# Side-chain substitutions in an antibody Fv directed at a BON domain protein

The binder covers one face of a helix, with parts of the neighbouring loops, on a BON domain-containing protein from an unclassified Rhizobium. The middle of this face is nonpolar, and charged and polar side chains border it. All structures and binding outcomes here are computed, not measured.

Target sequence: MVQLFQILTGHEDQCERGHSQSSMRAAIESALSADPDLDCTEITVTMLGQYAVLEGFAHSAGDIVRAMMIAEDVVGQGNVQSRMLRR

Starting Fv: VH: EVQLVESGGGLVQPGGSLRLSCAASGFTFSNYFMHWVRQAPGKGLEWVASIDGEGGSPSYADSVKGRFTISADTSKNTAYLQMNSLRAEDTAVYYCARDKWDLGSTGPQAYGMGYWGQGTLVTVSS VL: DIQMTQSPSSLSASVGDRVTITCRASQSINDYLAWYQQKPGKAPKLLIYSATSLQSGVPSRFSGSRSGTDFTLTISSLQPEDFATYYCQQIDSATRIYTFGQGTKVEIK

Predicted complex (target, then binder):
Amino acid sequence: MVQLFQILTGHEDQCERGHSQSSMRAAIESALSADPDLDCTEITVTMLGQYAVLEGFAHSAGDIVRAMMIAEDVVGQGNVQSRMLRR
Amino acid sequence: EVQLVESGGGLVQPGGSLRLSCAASGFTFSNYFMHWVRQAPGKGLEWVASIDGEGGSPSYADSVKGRFTISADTSKNTAYLQMNSLRAEDTAVYYCARDKWDLGSTGPQAYGMGYWGQGTLVTVSS
Amino acid sequence: DIQMTQSPSSLSASVGDRVTITCRASQSINDYLAWYQQKPGKAPKLLIYSATSLQSGVPSRFSGSRSGTDFTLTISSLQPEDFATYYCQQIDSATRIYTFGQGTKVEIK
């Protein structure tokens, strides 16, 4: 009972981080927000199975590339798709 | 077919200026990054500068920052490298290259400089 | 800045040999690495993109692999037309700085 309570109250929940779609999406959003030169305010991250889909707008081609590479760092090469537009 | 043709190389004195051009055809210019890569005689490849085909997102090697300016004219499908305050160590063949990454594609993107021009020689000598 | 160390600087091998060329990045770059072949007097030609993917039109004897920060180009059975210099190249996406390795000259005996 104590072991199950420990798992349910969050100490063991860290073992699931980075393994779920919600955890992967949050990791990508956090990494995008952490980049000081990237305005991610109009970028939306959606998980589609094992793929991350980046949608919305970026200020430049360089920002699209940067956002895609940040997401690939989280979900792996080839697991990111872009529907972003340049504005 | 994809083609990249560099021009504008020549002999110039130290402290002088040149403008290189890279005329592109066979693809949607605005969807790709363009690169300048140089190779001094008998030496390896050195990246110089990059820009997207809409003329944004320029980046430069530290060795040329403040002296070289990359630009693009989408209406002419042409990238440019304005080289000022030239030095002997800038002597090289200058290649234009197009990125493999298609910014217009919704699929996974590929990293690499997929297409290259023939190069144009810049000689900086007294 | 990310530095690339390419080795060896040159090698000699016989037709049919397995040839391996290595690039090491000074820090993690994920799969943001490409391999190029350059023959004398010619522009570089892309062989491997995204560390492991074979470029269209490149013979299947060429392959790329990654282990951590070590990237490897392998020619499984060297052919006479493979006489060339080989370069790796990476990008730091945060700074958009591109870096080439020093090159490996492959001579055919």

The prefixes H: and L: mark the binder's heavy and light chains, and target residues carry no prefix. Numbering is sequential along each chain and follows no antibody scheme.

In the starting design, H:Phe33, H:Trp101 and H:Leu103 together cover Ala61, Val65 and Met68, while several side chains surround Met69. CDR-H1 and CDR-H2 meet Arg86, and CDR-L1 meets Asp73 and Gln77. Each step modifies the incumbent, the best design so far, and is compared with it.

## 1. H:Ser105 and L:Ser53

The variant with threonine in place of H:Ser105 and glycine in place of L:Ser53 behaves as a compromised binder in the prediction. H:Ser105, in CDR-H3, only grazes Ser82, and L:Ser53, in CDR-L2, has no consistent partner. The variant yields no reliable pose, and such sparse contacts do not explain the loss.

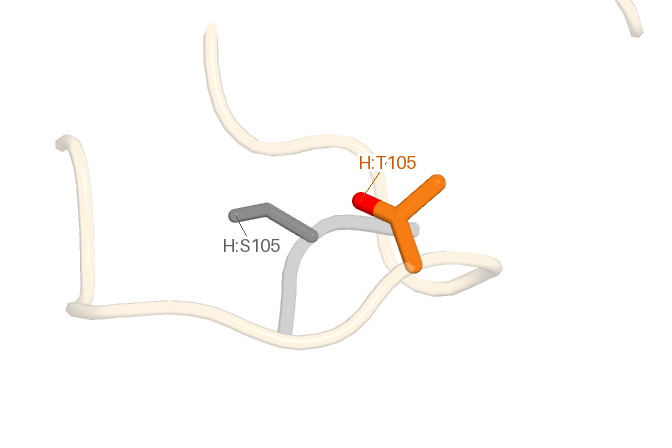
Threonine in place of H:Ser105, with no target residue near enough to draw; close-ups show the old side chain in gray, the new one in orange and target residues in blue. Dashes in these pictures mark polar contacts in a single prediction; the discussion ignores those that don't recur across predictions.

## 2. H:Asp52 and L:Asp31

The mutant with leucine in place of H:Asp52 and asparagine in place of L:Asp31 is expected to bind less avidly than the incumbent. The aspartates lie against Ala61 and Gln77, respectively, and the variant's position on the target is uncertain. Removing an acid near Arg86 may be costly, although either substitution could be responsible.

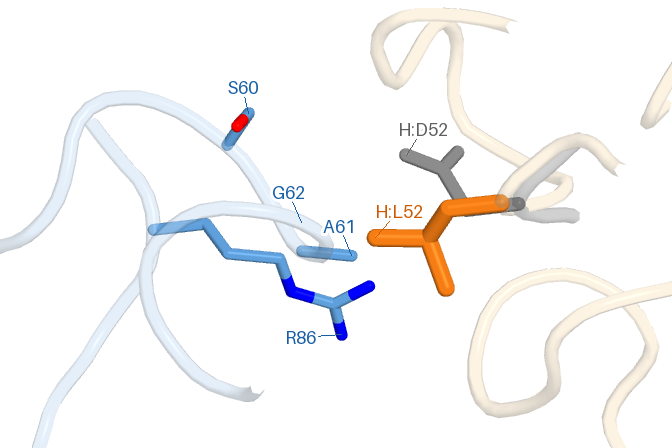
Leucine in place of H:Asp52, laid onto the earlier design's pose, with Ser60, Ala61, Gly62 and Arg86.

## 3. H:Thr106 and L:Asp31

With serine in place of H:Thr106 and phenylalanine in place of L:Asp31, predicted binding rises. The serine, like the threonine, only brushes Gln81, Ser82 and Arg83. The phenylalanine keeps the Gln77 contact and also rests against Glu72. A neutral ring plausibly suits this acidic edge better than a carboxylate, though the two effects are not separated. This variant becomes the incumbent.

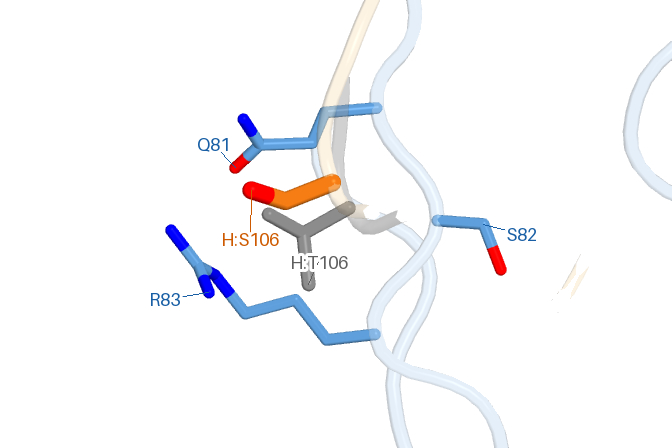
Serine in place of H:Thr106, with Gln81, Ser82 and Arg83.

## 4. H:Glu54 and H:Ser57

With aspartate in place of H:Glu54 and tyrosine in place of H:Ser57, computed affinity is far lower than the incumbent's. In CDR-H2, the glutamate forms a salt bridge with Arg86 and the serine hydrogen-bonds to the Gly62 backbone. No dependable pose emerges for the variant. Aspartate keeps the charge, whereas tyrosine is much larger than serine, which makes the ring the likelier cause.

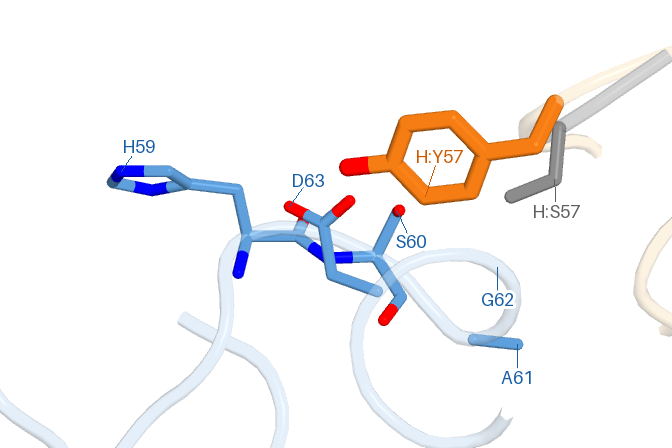
Tyrosine in place of H:Ser57, laid onto the earlier design's pose, with target residues His59 to Asp63.

## 5. H:Trp101 and L:Phe31

Binding strength with arginine in place of H:Trp101 and asparagine in place of L:Phe31 is predicted to be lower than for the incumbent. The tryptophan covers Val65 and Met68, and the phenylalanine covers Glu72 and Gln77. The variant cannot be placed with confidence. It gives up both rings and brings a charge to a nonpolar patch, and either change could hurt.

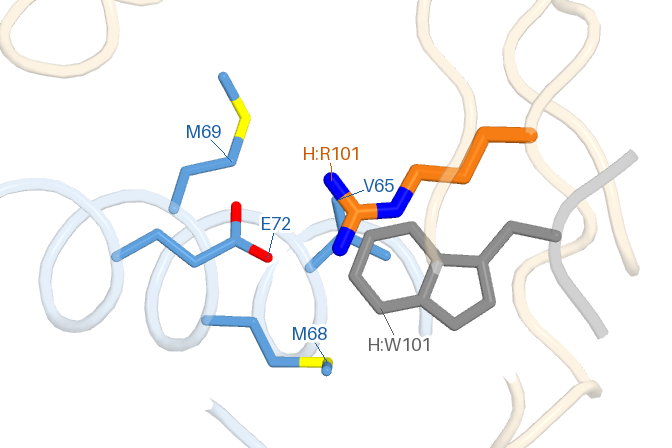
Arginine in place of H:Trp101, with Val65, Met68, Met69 and Glu72.

## 6. H:Glu54, H:Trp101 and L:Ser53

Aspartate in place of H:Glu54, phenylalanine in place of H:Trp101 and threonine in place of L:Ser53 together strengthen the modelled interaction. The shorter acid keeps the Arg86 salt bridge. The smaller ring retains Val65 and Met68 and adds Ile64, suggesting a closer fit to the helix. L:Thr53 gains a hydrogen bond to Gln77 as the L:Ser50 backbone loses one, and L:Tyr32 gains one to Glu72. All three substitutions carry forward, with no way to apportion the credit.

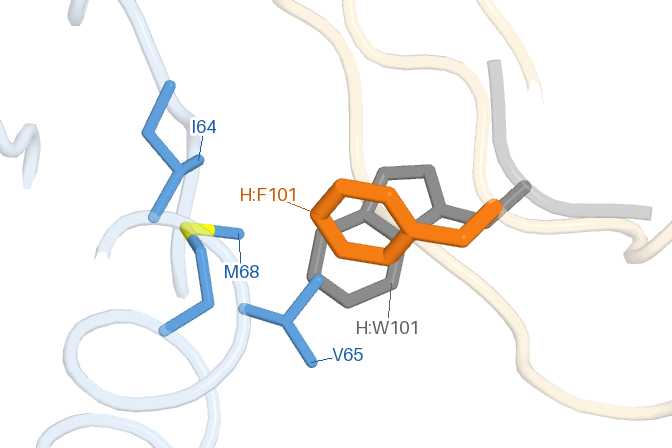
Phenylalanine in place of H:Trp101, with Ile64, Val65 and Met68.

## 7. H:Asp54 and H:Leu103

The variant with glutamate in place of H:Asp54 and phenylalanine in place of H:Leu103 is predicted to be a poorer binder. Either acid pairs with Arg86. The ring at H:103 keeps Ala61 but trades Ile64 for Val65, and H:Pro108 loses contact with Gly78. The ring may displace CDR-H3, although the longer acid could also contribute.

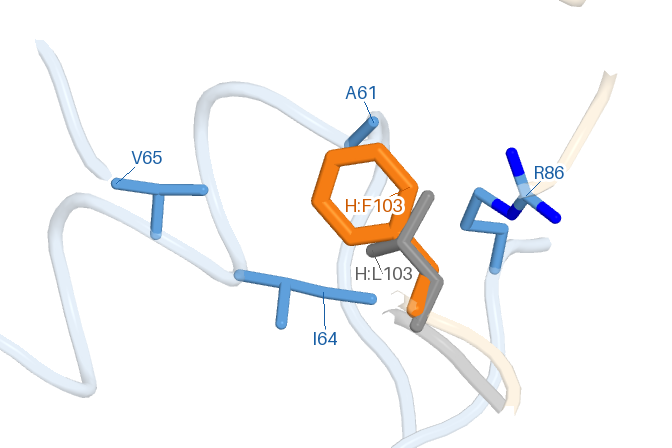
Phenylalanine in place of H:Leu103, with Ala61, Ile64, Val65 and Arg86.

## 8. H:Phe101, L:Phe31 and L:Ala94

The mutant with tryptophan in place of H:Phe101, tryptophan in place of L:Phe31 and proline in place of L:Ala94 is expected to bind far less avidly. Both phenylalanines contact the helix, and the L:Ala94 backbone hydrogen-bonds to Arg66. The variant has no trustworthy pose. Earlier incumbents accommodate tryptophan at H:101, so suspicion falls more on the added bulk at L:31 or on proline, which constrains the CDR-L3 backbone.

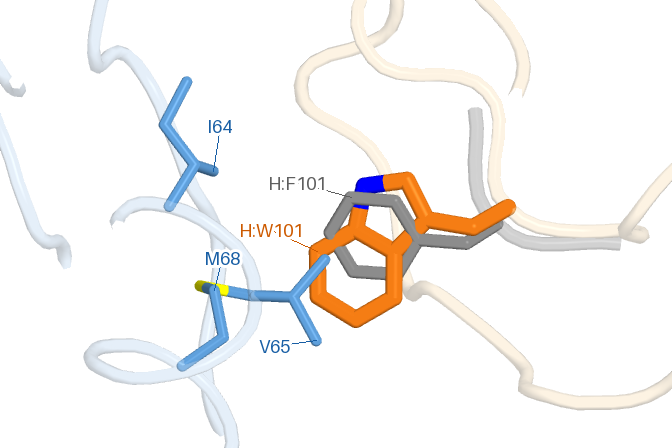
Tryptophan in place of H:Phe101, with Ile64, Val65 and Met68.

## 9. H:Tyr111 and L:Asn30

With tryptophan in place of H:Tyr111 and arginine in place of L:Asn30, predicted binding falls. The tyrosine lies against Met69 and Glu72 and hydrogen-bonds to the latter, whereas tryptophan touches Val65 and Met69 and leaves Glu72. Arginine replaces a hydrogen bond to Asp73 with a salt bridge. An exposed ion pair often gains little over solvation, and this one may not offset the lost hydroxyl.

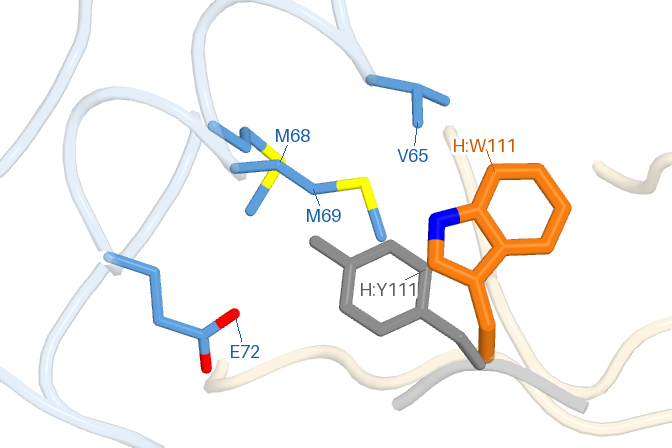
Tryptophan in place of H:Tyr111, with Val65, Met68, Met69 and Glu72.

## 10. H:Ser57

With tyrosine in place of H:Ser57 as the only substitution, computed affinity is far lower than the incumbent's. The ring rests on Ser60, and the hydrogen bond to the Gly62 backbone disappears. H:Phe33 gains contact with Gly62, but H:Asp52 loses the salt bridge it makes with Arg86 in the incumbent. This isolates a substitution from step 4 and suggests that the start of the helix needs a small polar partner here.

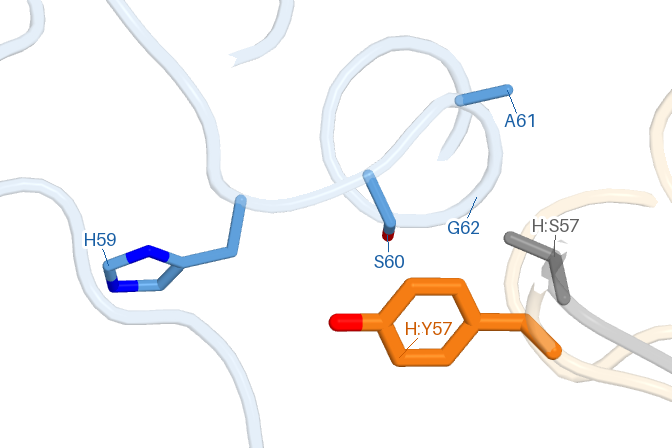
Tyrosine in place of H:Ser57, with His59, Ser60, Ala61 and Gly62.

## 11. H:Asp52 and H:Leu103

Binding strength with glutamate in place of H:Asp52 and serine in place of H:Leu103 is predicted to be much lower. The aspartate touches Ala61 and pairs with Arg86, while the leucine covers Ala61 and Ile64. The variant's pose is unresolved. A longer acid may fit poorly, and serine offers little nonpolar surface to the helix.

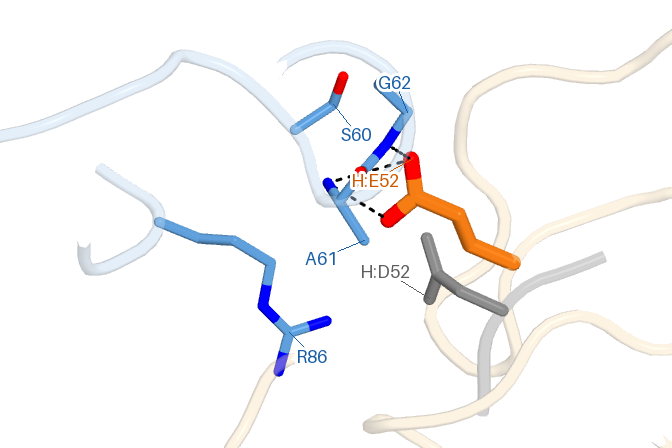
Glutamate in place of H:Asp52, with Ser60, Ala61, Gly62 and Arg86.

## 12. H:Ser57, H:Pro108 and L:Arg96

Arginine in place of H:Ser57, valine in place of H:Pro108 and lysine in place of L:Arg96 together weaken the modelled interaction. H:Arg57 touches Gly62 without the serine's hydrogen bond. Valine preserves the Gly78 contact, and lysine loses a marginal one with Gly62. Elsewhere, H:Asp52 loses its salt bridge, H:Asp54 its packing against Arg86, and L:Ser93 its contact with Met69. The echo of step 10 points tentatively to bulk at H:57.

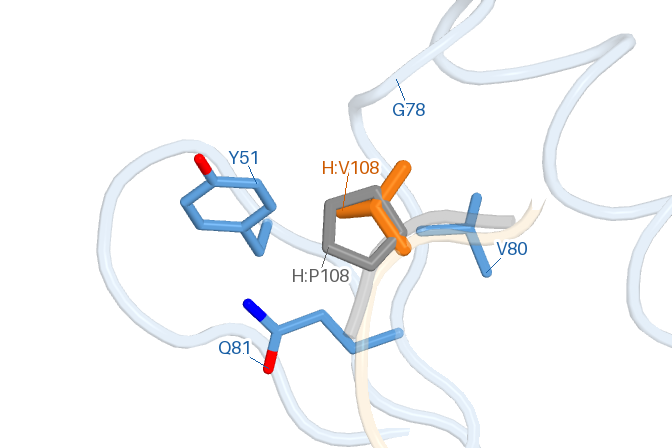
Valine in place of H:Pro108, with the target's Tyr51, Gly78, Val80 and Gln81.

## 13. H:Ser106 and L:Thr52

The variant with histidine in place of H:Ser106 and leucine in place of L:Thr52 behaves as a severely compromised binder in the prediction. The serine skims Gln81 to Arg83, and the threonine skims Gln77. No reliable pose is found. Both replacements are larger and may crowd the rim, but the light contacts leave the size of the loss unexplained.

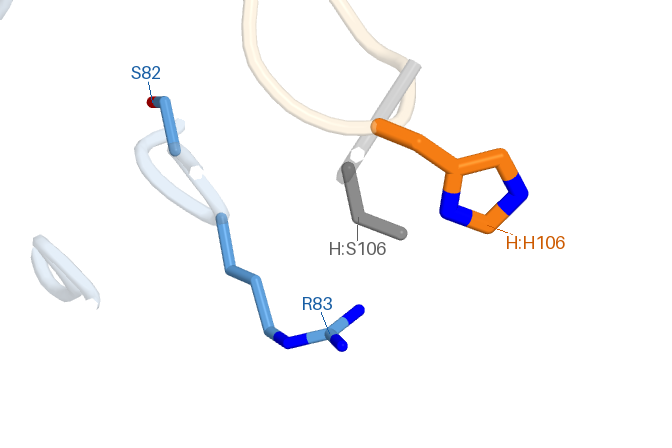
Histidine in place of H:Ser106, with Ser82 and Arg83.

## 14. H:Lys100

The mutant with glutamate in place of H:Lys100 is expected to bind more avidly than the incumbent. Neither side chain has a consistent target contact. Further along CDR-H3, H:Ser106 gains a backbone-to-backbone hydrogen bond with Ser82 in the target's strand, and H:Pro108 leaves Gly78. The charge reversal therefore appears to act indirectly, perhaps through loop shape. The glutamate is retained.

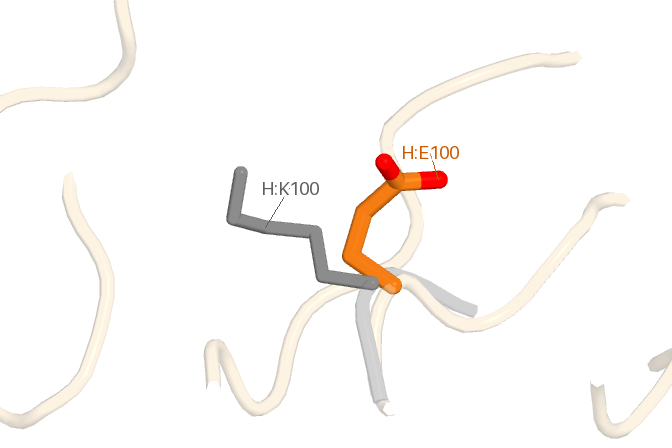
Glutamate in place of H:Lys100, with no target residue near enough to draw.

## 15. H:Phe33, L:Phe31 and L:Thr52

With tryptophan in place of H:Phe33, asparagine in place of L:Phe31 and serine in place of L:Thr52, predicted binding falls sharply. Tryptophan still covers Ala61 and Val65. However, L:31 loses Glu72, Gly76 and Gln77, and L:52 loses the hydrogen bond to Gln77 present in the incumbent. The pose shifts, taking L:Ile91 and L:Ser93 off Met69 and breaking the H:Ser57 bond to Gly62. New contacts, including a salt bridge between L:Asp92 and Arg66, apparently fail to compensate.

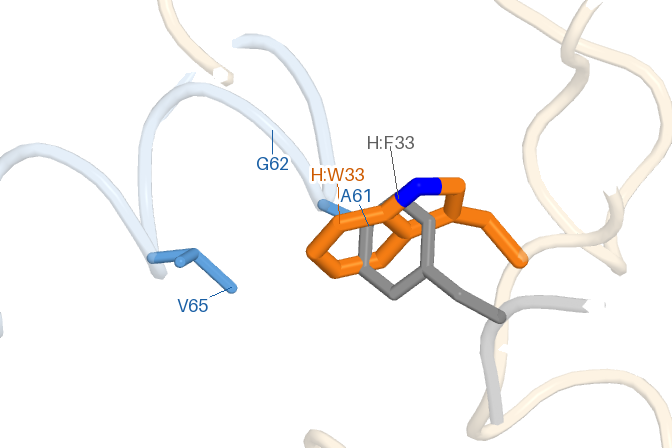
Tryptophan in place of H:Phe33, with Ala61, Gly62 and Val65.

## 16. H:Phe33, H:Ser105 and L:Ala94

With histidine in place of H:Phe33, histidine in place of H:Ser105 and tryptophan in place of L:Ala94, computed affinity is far lower. The original residues cover Ala61 and Val65, graze Ser82 and bond to Arg66, respectively. The variant's placement is uncertain. A more polar ring over a nonpolar patch and added bulk at two small positions are all plausible causes.

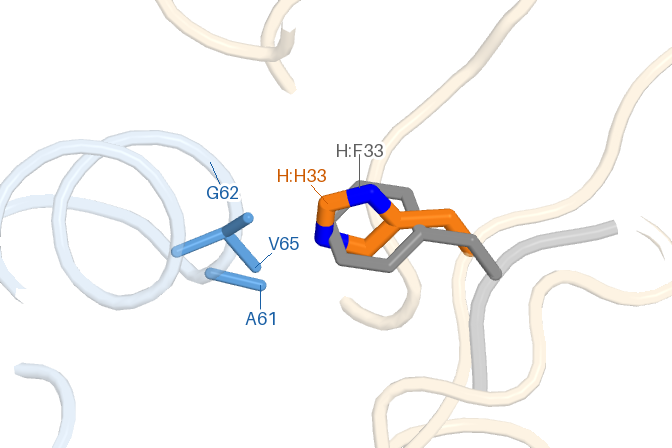
Histidine in place of H:Phe33, with Ala61, Gly62 and Val65.

## 17. H:Phe101 and L:Tyr32

Binding strength with leucine in place of H:Phe101 and phenylalanine in place of L:Tyr32 is predicted to be far below the incumbent's. Leucine keeps Val65 but loses Ile64 and Met68. L:Phe32 still lies against Met69 but, lacking a hydroxyl, cannot bond to the Met69 backbone or to Glu72. H:Gln109 picks up Met68, and L:Ser50 and L:Thr53 pick up Gln77, seemingly too little to replace the central contacts.

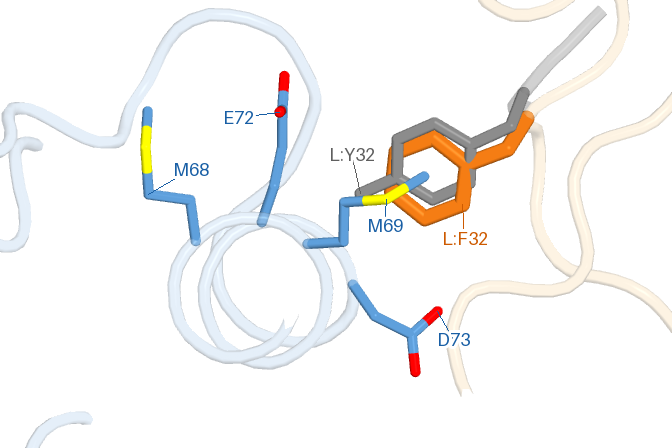
Phenylalanine in place of L:Tyr32, with Met68, Met69, Glu72 and Asp73.

## 18. H:Gly56 and L:Ile91

Aspartate in place of H:Gly56 and leucine in place of L:Ile91 together strengthen the modelled interaction. Where glycine has no regular partner, aspartate touches Ser60, hydrogen-bonds to the Ala61 backbone and forms a salt bridge with Arg86. A carboxylate suits the free backbone NH groups at the start of a helix. Leucine keeps the Met69 contact, L:Thr53 bonds to Gln77, and H:Phe101 loses Ile64. The aspartate is the likelier source of the gain, though it is not tested alone. Both substitutions are kept.

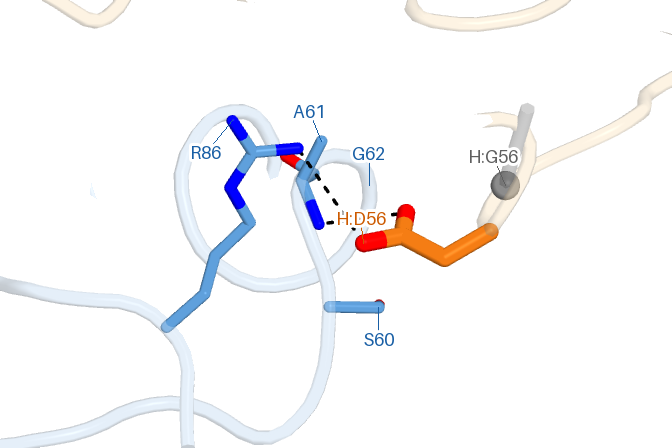
Aspartate in place of H:Gly56, with Ser60, Ala61, Gly62 and Arg86.

## Resulting design and interface requirements

The best design overall combines the substitutions from steps 3, 6, 14 and 18. It is predicted to bind far better than the starting Fv, and its interface is modelled with confidence.

Final Fv: VH: EVQLVESGGGLVQPGGSLRLSCAASGFTFSNYFMHWVRQAPGKGLEWVASIDGDGDSPSYADSVKGRFTISADTSKNTAYLQMNSLRAEDTAVYYCARDEFDLGSSGPQAYGMGYWGQGTLVTVSS VL: DIQMTQSPSSLSASVGDRVTITCRASQSINFYLAWYQQKPGKAPKLLIYSATTLQSGVPSRFSGSRSGTDFTLTISSLQPEDFATYYCQQLDSATRIYTFGQGTKVEIK

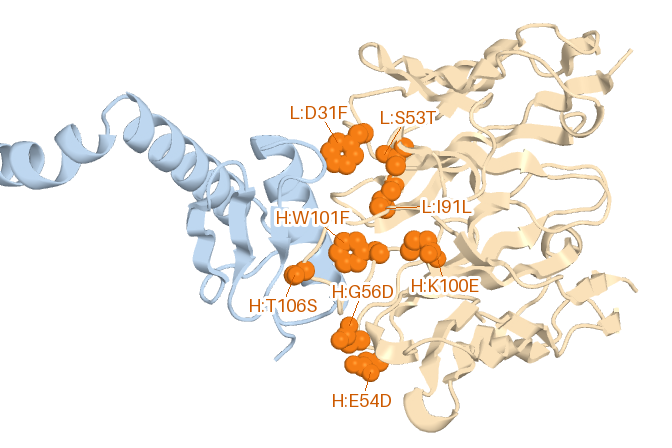
The final complex, with the target in pale blue, the binder in pale orange and side chains that differ from the start as orange spheres.

The predictions favor moderately sized nonpolar side chains over the helix face. H:Phe33, H:Phe101 and H:Leu103 cover Ala61, Ile64, Val65 and Met68, and L:Leu91 meets Met69. Toward the acidic end, they favor rings: L:Phe31 against Glu72 and Gln77, and tyrosines at H:111 and L:32, which pack against Met69 while bonding to Glu72 or Asp73. L:Asn30 and L:Thr53 add neutral hydrogen bonds to Asp73 and Gln77.

Around Arg86 and the start of the helix, the favored side chains are short and polar, with aspartates at H:52, H:54 and H:56 and serine at H:57. Glutamate is preferred to lysine at H:100, despite making no steady contact. Small residues remain at H:106 and L:94, whose backbones bond to Ser82 and Arg66.

The clearest thing to avoid is a bulky side chain at H:57. On the weaker evidence of combined substitutions, the predictions also disfavor polar or charged residues over the nonpolar patch, enlarging the rings already there, removing the tyrosine hydroxyls and crowding the small positions at the rim.